# A helical minibinder against a DUF551 domain

A glutamate on one strand of the target, a DUF551 domain-containing protein from Hyphomicrobiales, offered a binder two handles at once: a backbone available for hydrogen bonding and a carboxylate available for salt bridges. The starting design, a 94-residue minibinder, laid its first helix across this strand, with its second helix alongside. Every structure and binding outcome here was computed, and none was measured.

Target sequence: MPERQPITTAPKDGSRVTVYWTDGDGVMNESLARWDAGDRAWWAYTDSRTQKKIEPTSWRPASSDDEEE

Starting binder sequence: DEEEEEEEYRIDRQTIRNILRKLERLARRARRRRRERRIRKIIRRNFRRVRRFRNRRYRRRLRRLLRRVFRNIHRGPGFLRRLIRAIRRFLRRQ

The two are predicted to dock like this:
């Protein structure tokens, strides 16, 4: 069970990480995301072809996703 | 390439989990009319999203799950929550 860390400690180098963010319905989402230096914002992959700008609160390394299955 | 496909499958899997969380939360609403309206909206929206999934197995799973929730939308929040929870348990064992 990988520990979640505050988003402030997340790498901002464009590396893909798992982030936790709350949508407009108040539901916590778990998504693969990356920091975009140009936008100074996090982008979550909502499907393989679509990305959405989000405001995550916590993160964890993407490599741990396989362990939760 | 294989790494890109694995990442796409991970994204599809995460999306299914997020949809299930949303449906489970909405199933807890006490007001029947609002609950049913919101769940129908989520089903309709995500039926479109299914076409963009690369993994055919996850496409079939999401389509089947959305249809099953839709068919049982008239049931009370207790039944819907149990149904969605059972689907989540089933998908985790895959």
């Amino acid at each position: 069970m990988p520990e979640r860390q505050p988003i402030t400690t997340a790498p901002k180098d464009g590396s893909r990480v798992t982030v936790y963010w709350t949508d407009g319905d108040g539901v916590m989402n778990e998504s693969l995301a990356r920091w975009d230096a140009g936008d100074r914002a996090w982008w979550a992959y909502t499907d393989s072809r679509t990305q959405k700008k989000i405001e995550p609160t916590s993160w964890r390394p993407a490599s741990s996703d396989d362990e939760e299955e | 390439d294989e790494e890109e496909e694995e990442e796409e499958y991970r994204i599809d899997r995460q999306t299914i989990r997020n949809i299930l969380r949303k449906l489970e939360r909405l199933a807890r609403r006490a007001r029947r009319r609002r609950r049913e309206r919101r769940i129908r909206k989520i089903i309709r929206r995500n039926f479109r999203r299914v076409r963009r999934f690369r993994n055919r197995r996850y496409r079939r799973r999401l389509r089947r799950l959305l249809r099953r929730v839709f068919r049982n939308i008239h049931r009370g929040p207790g039944f819907l929550r149990r149904l969605i929870r059972a689907i989540r348990r089933f998908l985790r064992r895959q």

Each design carried two substitutions made on the incumbent, the best binder up to that point.

## Design 1: Glu6→Gln and Glu7→Trp

The predicted outcome of Glu6→Gln with Glu7→Trp was no real change in binding. On helix 1, Gln6 removed a like-charge approach to target Asp66. Trp7 kept the packing against target Arg16 and Leu32 and reached Ala62, while binder Glu4 took over the salt bridge to Arg16, perhaps compensating. The starting design remained the incumbent.

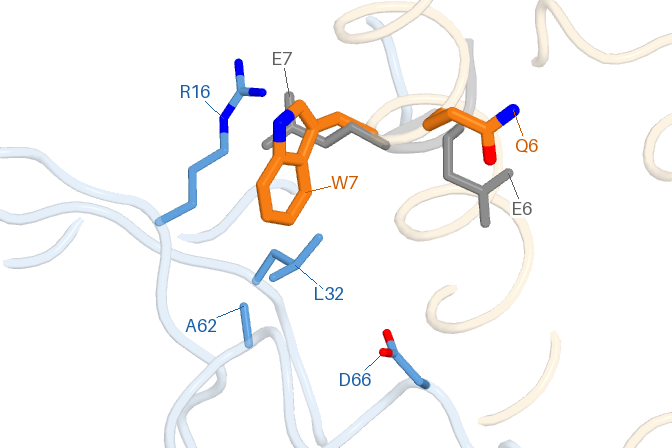
Glu7→Trp and Glu6→Gln, with old side chains gray, new ones orange, and target Arg16, Leu32, Ala62 and Asp66 blue. The close-ups each come from a single predicted structure, whose polar contacts are dashed; the description keeps to bonds found in a majority of the models.

## Design 2: Ile11→Trp and Arg52→Asp

The binder with Ile11→Trp and Arg52→Asp was a far weaker predicted hit than the incumbent. Ile11 had nestled against target Leu32, Tyr45, Asp47 and Ser48, while Arg52, on helix 2, paired with target Asp47. No reliable pose emerged. Excess bulk and a reversed charge were both plausible causes.

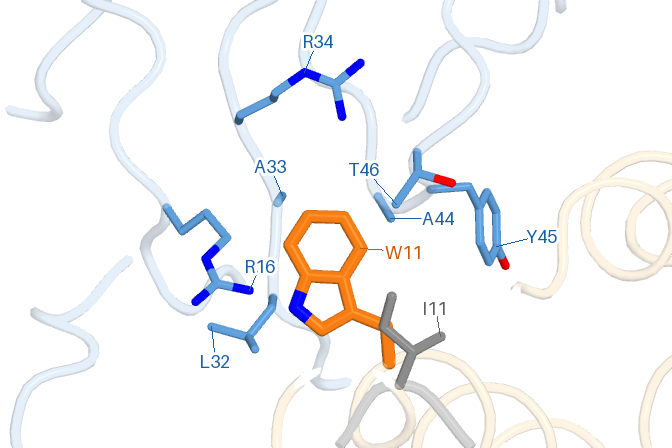
Ile11→Trp among target residues including Leu32, Tyr45 and Thr46.

## Design 3: Ile11→Ala and Arg54→Phe

In the model, Ile11→Ala with Arg54→Phe appeared to leave the binder far worse at binding, with no dependable placement. Arg54, in a loop, had only grazed target Ser48. The likelier cause was alanine being too small to cover target Leu32 and Tyr45, although the substitutions were not separated.

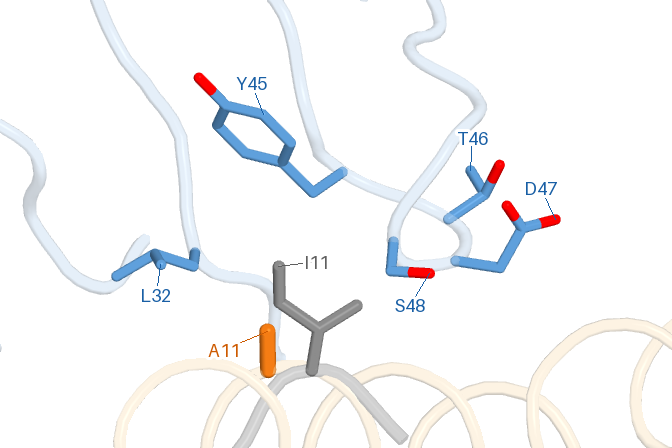
Ile11→Ala, laid onto the earlier pose, near target Leu32, Tyr45 and Asp47.

## Design 4: Asp12→Glu and Arg49→Lys

In simulations of the complex, the variant with Asp12→Glu and Arg49→Lys bound far more favorably and became the incumbent. Position 12 lost a marginal contact with target Ser48, while Lys49 on helix 2 settled against target Asp47, which the arginine had only brushed. Binder Gln14 gained a hydrogen bond to target Thr18 and packing against Glu30, and binder Lys22 bonded to target Asn29. Together, these conservative changes may have seated helix 1 better.

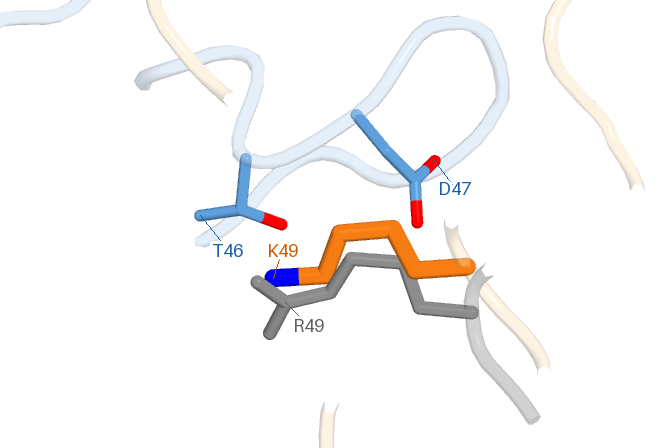
Binder Arg49→Lys beside target Thr46 and Asp47.

## Design 5: Arg25→Leu and Lys49→Glu

The computed outcome of Arg25→Leu with Lys49→Glu was a large loss of binding. Leu25 still lay against target Val27 but gave up arginine's hydrogen bond to the Gly26 backbone. Glu49 scarcely reached target Asp47, as might be expected of two carboxylates, and binder Gln14 lost its bond to target Thr18.

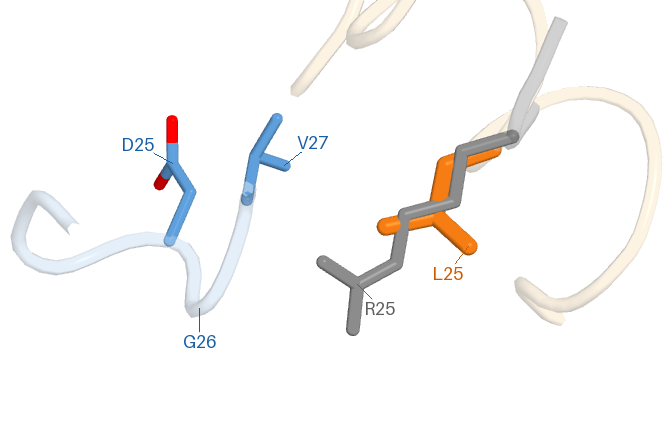
Arg25→Leu beside target Asp25, Gly26 and Val27.

## Design 6: Gln14→Glu and Leu91→Gln

With Gln14→Glu and Leu91→Gln, the binder was a much weaker predicted hit and could not be placed with confidence. Gln14 had hydrogen-bonded to target Thr18, Asp65 and the Leu32 backbone, whereas Leu91 on helix 4 merely skimmed target Glu69. Glutamate lacks the amide's hydrogen-bond donor and adds charge among acids, which probably disrupted that network.

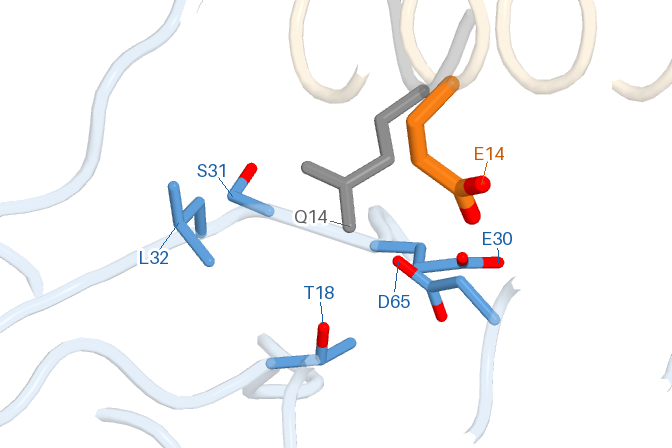
Gln14→Glu, superposed on the earlier pose, with target Thr18, Glu30, Leu32 and Asp65.

## Design 7: Arg13→Gln and Thr15→Ile

As modelled, Arg13→Gln with Thr15→Ile left the binder much worse at binding, without a convincing pose. Arg13 had formed a salt bridge with target Asp66, and Thr15 a hydrogen bond to the backbone of target Thr46. The pair removed both a charge and a hydroxyl from helix 1, and either could have mattered.

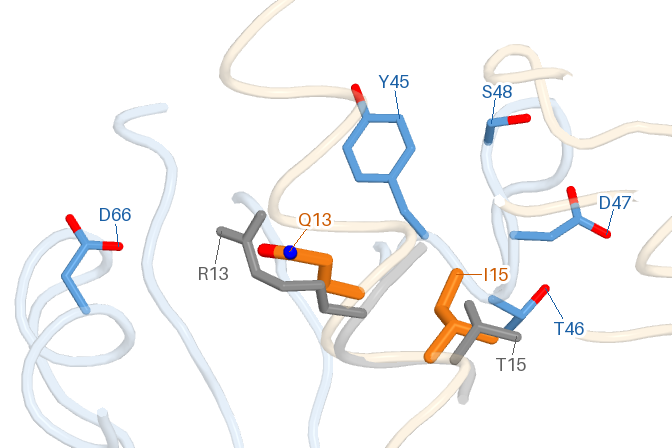
Thr15→Ile and Arg13→Gln, laid onto the earlier pose, near target Thr46 and Asp66.

## Design 8: Glu7→Ala and Asn18→Gly

The variant with Glu7→Ala and Asn18→Gly bound far less favorably in simulation, and its position was uncertain. Glu7 had paired with target Arg16, while Asn18 had packed on target Asn29 and Glu30 and bonded to the latter's backbone. Glycine offers no side chain for this and may also have loosened the helix.

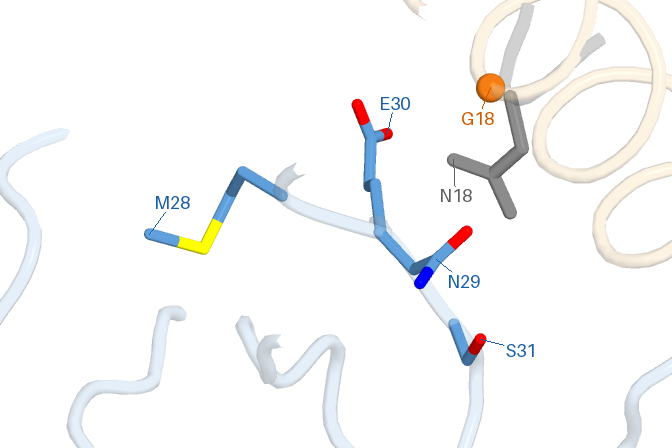
Asn18→Gly, superposed on the earlier pose, opposite target Asn29 and Glu30.

## Design 9: Arg10→Leu and Arg52→Ser

The predicted result of Arg10→Leu with Arg52→Ser was a gain in binding, and both were carried forward. Leu10 made only glancing contacts, giving up a salt bridge to target Asp65 and a hydrogen bond to the Ala62 backbone. In the incumbent, however, binder Arg52 had sat close to target Arg49, and Ser52 now packed there without the like charge. That relief may have outweighed the losses.

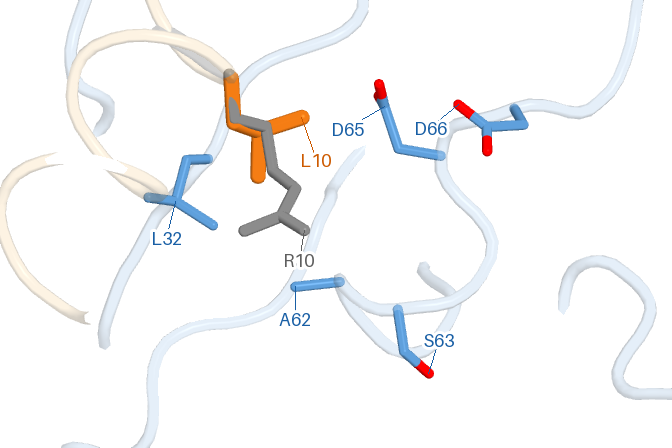
Arg10→Leu near target Leu32, Ala62 and Asp65.

## Design 10: Arg13→Pro and Arg88→His

The binder carrying Arg13→Pro and Arg88→His was a far weaker predicted hit, with no trustworthy pose. Arg13 had by now paired with target Asp65, while Arg88 on helix 4 hardly met target Glu69. Proline removed the pairing charge and, lacking a backbone NH, probably distorted helix 1.

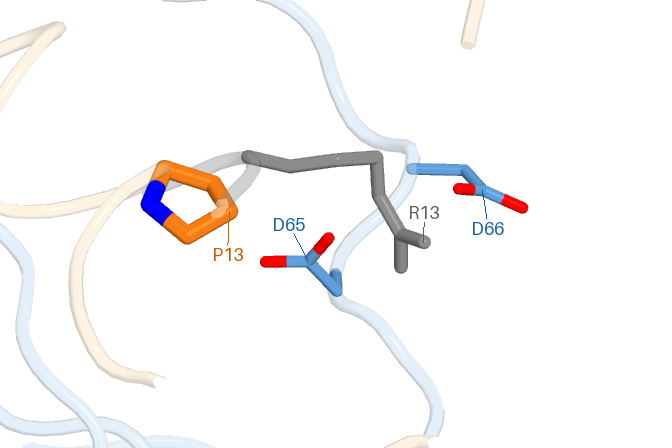
Arg13→Pro, laid onto the earlier pose, beside target Asp65 and Asp66.

## Design 11: Arg17→Gln and Asn18→Trp

In the model, Arg17→Gln with Asn18→Trp appeared to make binding far worse, and the complex was poorly defined. Arg17 had bridged target Glu30 and Asp65, an ionic role that glutamine cannot fill. Tryptophan was probably too large for the spot where Asn18 had met the backbone of target Glu30.

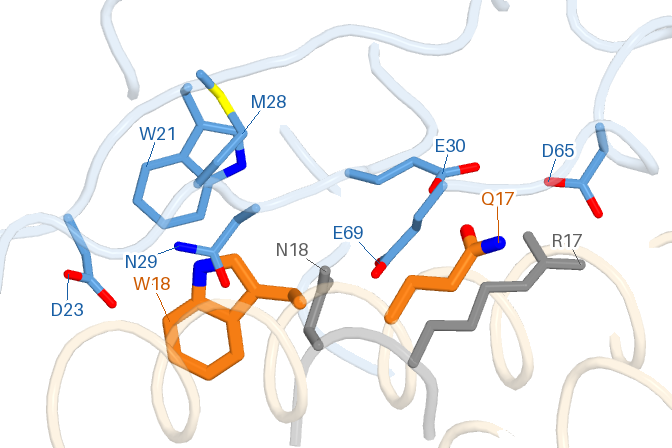
Asn18→Trp and Arg17→Gln, superposed on the earlier pose, near target Asn29, Glu30 and Asp65.

## Design 12: Thr15→Ile and Arg38→Leu

In simulations, the variant with Thr15→Ile and Arg38→Leu bound much less favorably. Ile15 exchanged the hydrogen bond to target Thr46 for packing on Tyr45 and Asp47. Leu38, on helix 2, exchanged a salt bridge to target Asp25 for packing on Asp25 and Val27. The binder shifted and its Gln14 lost target Thr18, suggesting that the polar contacts had helped hold it in register.

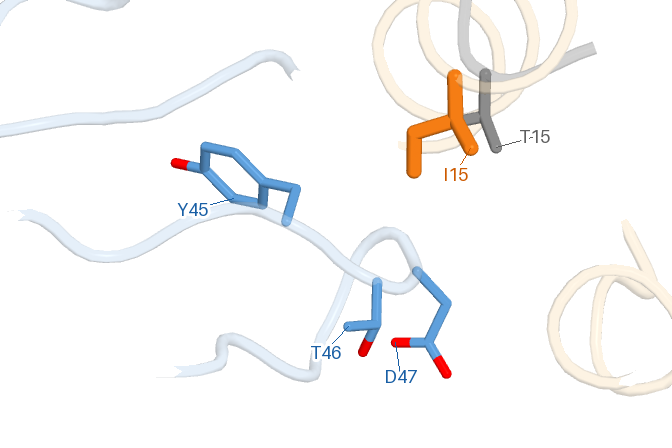
Thr15→Ile, with the old binder laid onto the new pose, by target Tyr45, Thr46 and Asp47.

## Design 13: Arg21→Gln and Ser52→Ala

The computed outcome of Arg21→Gln with Ser52→Ala was a steep loss of binding. Gln21 forfeited the salt bridge to target Glu30 and only brushed Val27 and Met28, while Ala52 no longer rested on target Arg49. The pose moved, and binder Arg13 parted from target Asp65. Weaker charge pairing was a plausible explanation.

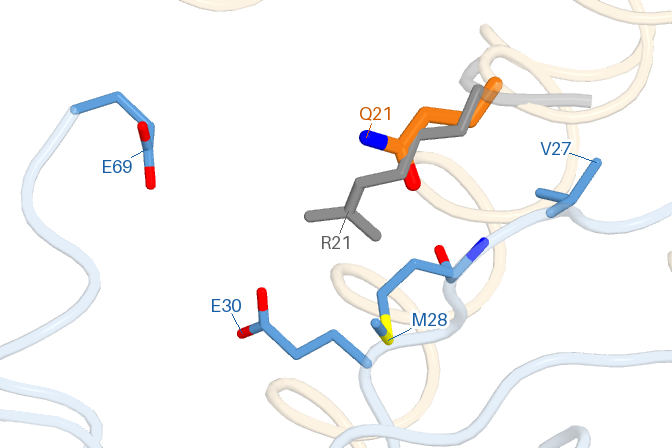
Arg21→Gln near target Val27, Met28 and Glu30.

## Design 14: Arg25→His and Ile87→Met

The binder with Arg25→His and Ile87→Met was a stronger predicted hit and became the incumbent. His25 kept the packing on target Val27 without arginine's hydrogen bonds to the Asp25 and Gly26 backbone, and binder Asn18 gained packing on target Glu30. Position 87, on helix 4, had no steady target contact before or after. The contacts did not clearly explain the gain.

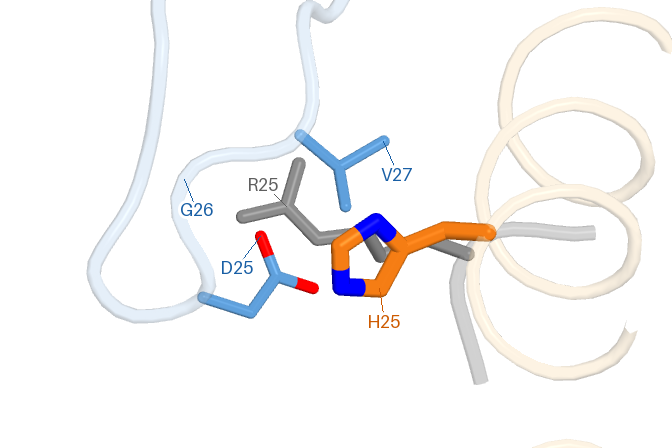
Arg25→His beside target Asp25, Gly26 and Val27.

## Design 15: Glu7→Gln and Asn18→Ser

As modelled, Glu7→Gln with Asn18→Ser left the binder far worse at binding. Gln7 still touched target Arg16 but formed no salt bridge. Ser18 kept the hydrogen bond to the backbone of target Glu30 but lost the packing on Asn29 and Glu30. Preserving that bond was apparently not enough when charge and packing went together.

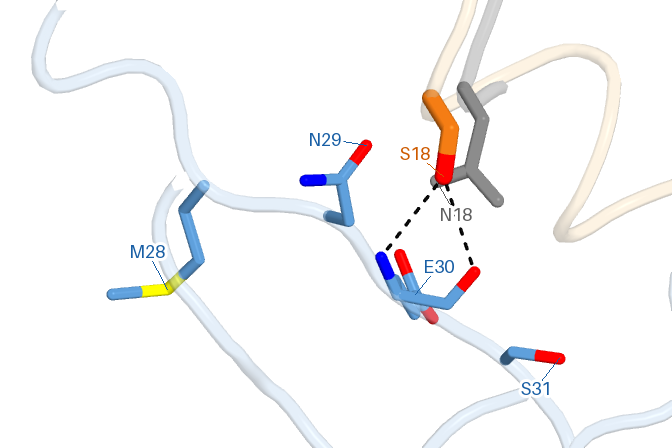
Asn18→Ser opposite target Asn29, Glu30 and Ser31.

## Design 16: Gln14→Leu and Thr15→Ile

In the simulated complex, the variant with Gln14→Leu and Thr15→Ile bound far less favorably. Leu14 lay against target Glu30, Ser31 and Leu32, and Ile15 against target Asp47 and Ser48, but the hydrogen bonds to target Thr18, Leu32 and Thr46 were gone. Covering polar groups without giving them partners was probably costly.

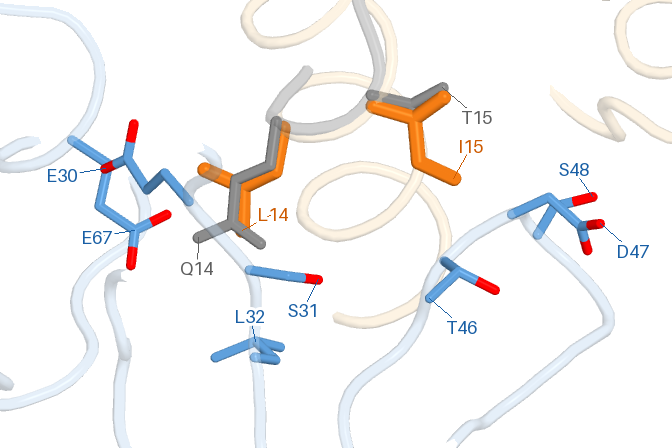
Gln14→Leu and Thr15→Ile near target Glu30, Leu32, Thr46 and Asp47.

## Design 17: Asn18→Glu and Lys22→Arg

The predicted outcome of Asn18→Glu with Lys22→Arg was a large loss of binding, with no reliable pose. Asn18 had sat against target Glu30, so glutamate there would have brought two acids together. Lys22 had paired with target Asp23 and Asp25. Arginine kept that charge, though its different shape could also have contributed.

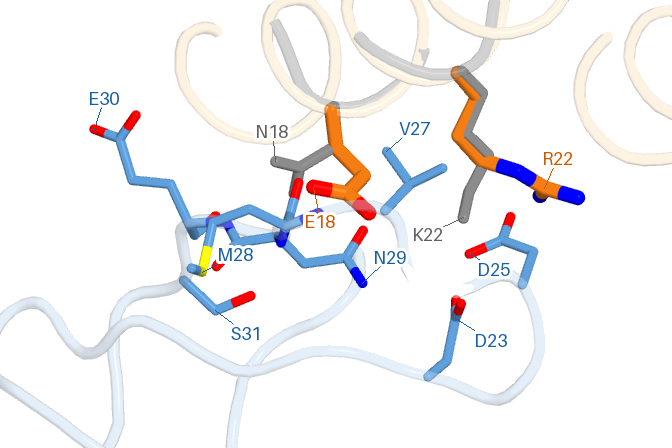
Asn18→Glu and Lys22→Arg, laid onto the earlier pose, near target Asp23, Asp25 and Glu30.

## Design 18: Gln14→Leu and Thr15→Val

With Gln14→Leu and Thr15→Val, the binder was a much weaker predicted hit. Leu14 packed on target Glu30 and Ser31 without glutamine's hydrogen bonds, and Val15 only grazed target Thr46 and Asp47. Valine nearly matches threonine in shape, so the result pointed again to missing polar groups, at one position or both.

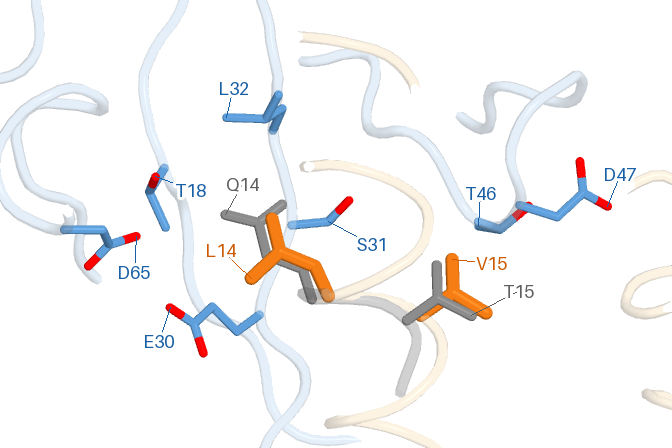
Gln14→Leu and Thr15→Val near target Thr18, Glu30, Leu32 and Thr46.

## Design 19: Arg17→Lys and Gln94→Tyr

In the model, Arg17→Lys with Gln94→Tyr appeared to leave binding no better or worse, so the incumbent stood. Lys17 kept the salt bridge to target Glu30, lost the one to Asp65 and approached target Arg60. The binder's terminal residue had no steady target contact in either form. Pairing with Glu30 may have been what mattered most at position 17.

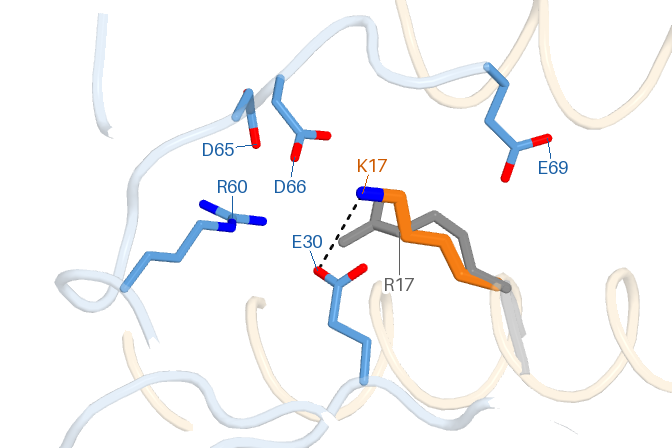
Arg17→Lys among target Glu30, Arg60 and Asp65.

## What this target wants from a binder

Design 14 was the best overall, predicted to bind far better than the start. It carried Arg10→Leu, Asp12→Glu, Arg25→His, Arg49→Lys, Arg52→Ser and Ile87→Met.

Final binder sequence: DEEEEEEEYLIERQTIRNILRKLEHLARRARRRRRERRIRKIIRRNFRKVRSFRNRRYRRRLRRLLRRVFRNIHRGPGFLRRLIRAMRRFLRRQ

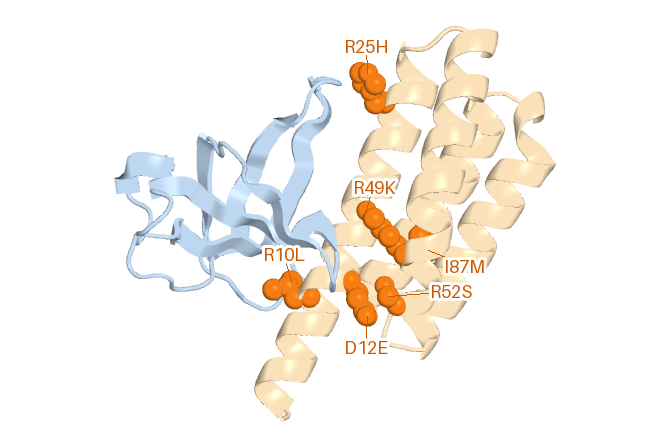
The final complex, with the target pale blue, the binder pale orange and side chains that differ from the start as orange spheres.

Because substitutions came in pairs, preferences at single positions remained inferences. The predictions favored keeping the middle of helix 1 intact, with a medium-sized hydrophobic residue, Ile11, against target Leu32 and Tyr45. Beside it they favored polar side chains that hydrogen-bond to the target's backbone: binder Gln14 to Leu32, binder Thr15 to Thr46, and binder Asn18 to Glu30.

Around that core, they favored complementary charge. Binder Glu7 met target Arg16, although tryptophan was tolerated when a neighbor supplied the salt bridge. Basic side chains at binder positions 17 and 21 met target Glu30, while those at 13, 22 and 49 met target Asp65, the Asp23 and Asp25 pair, and Asp47, respectively. At the edges, the best design placed histidine on target Val27 and a small, neutral serine by target Arg49.

The predictions went against designs with a very large or very small residue at binder position 11, hydrophobic replacements at 14 or 15, proline or glycine within helix 1, or new acids facing the target's carboxylates.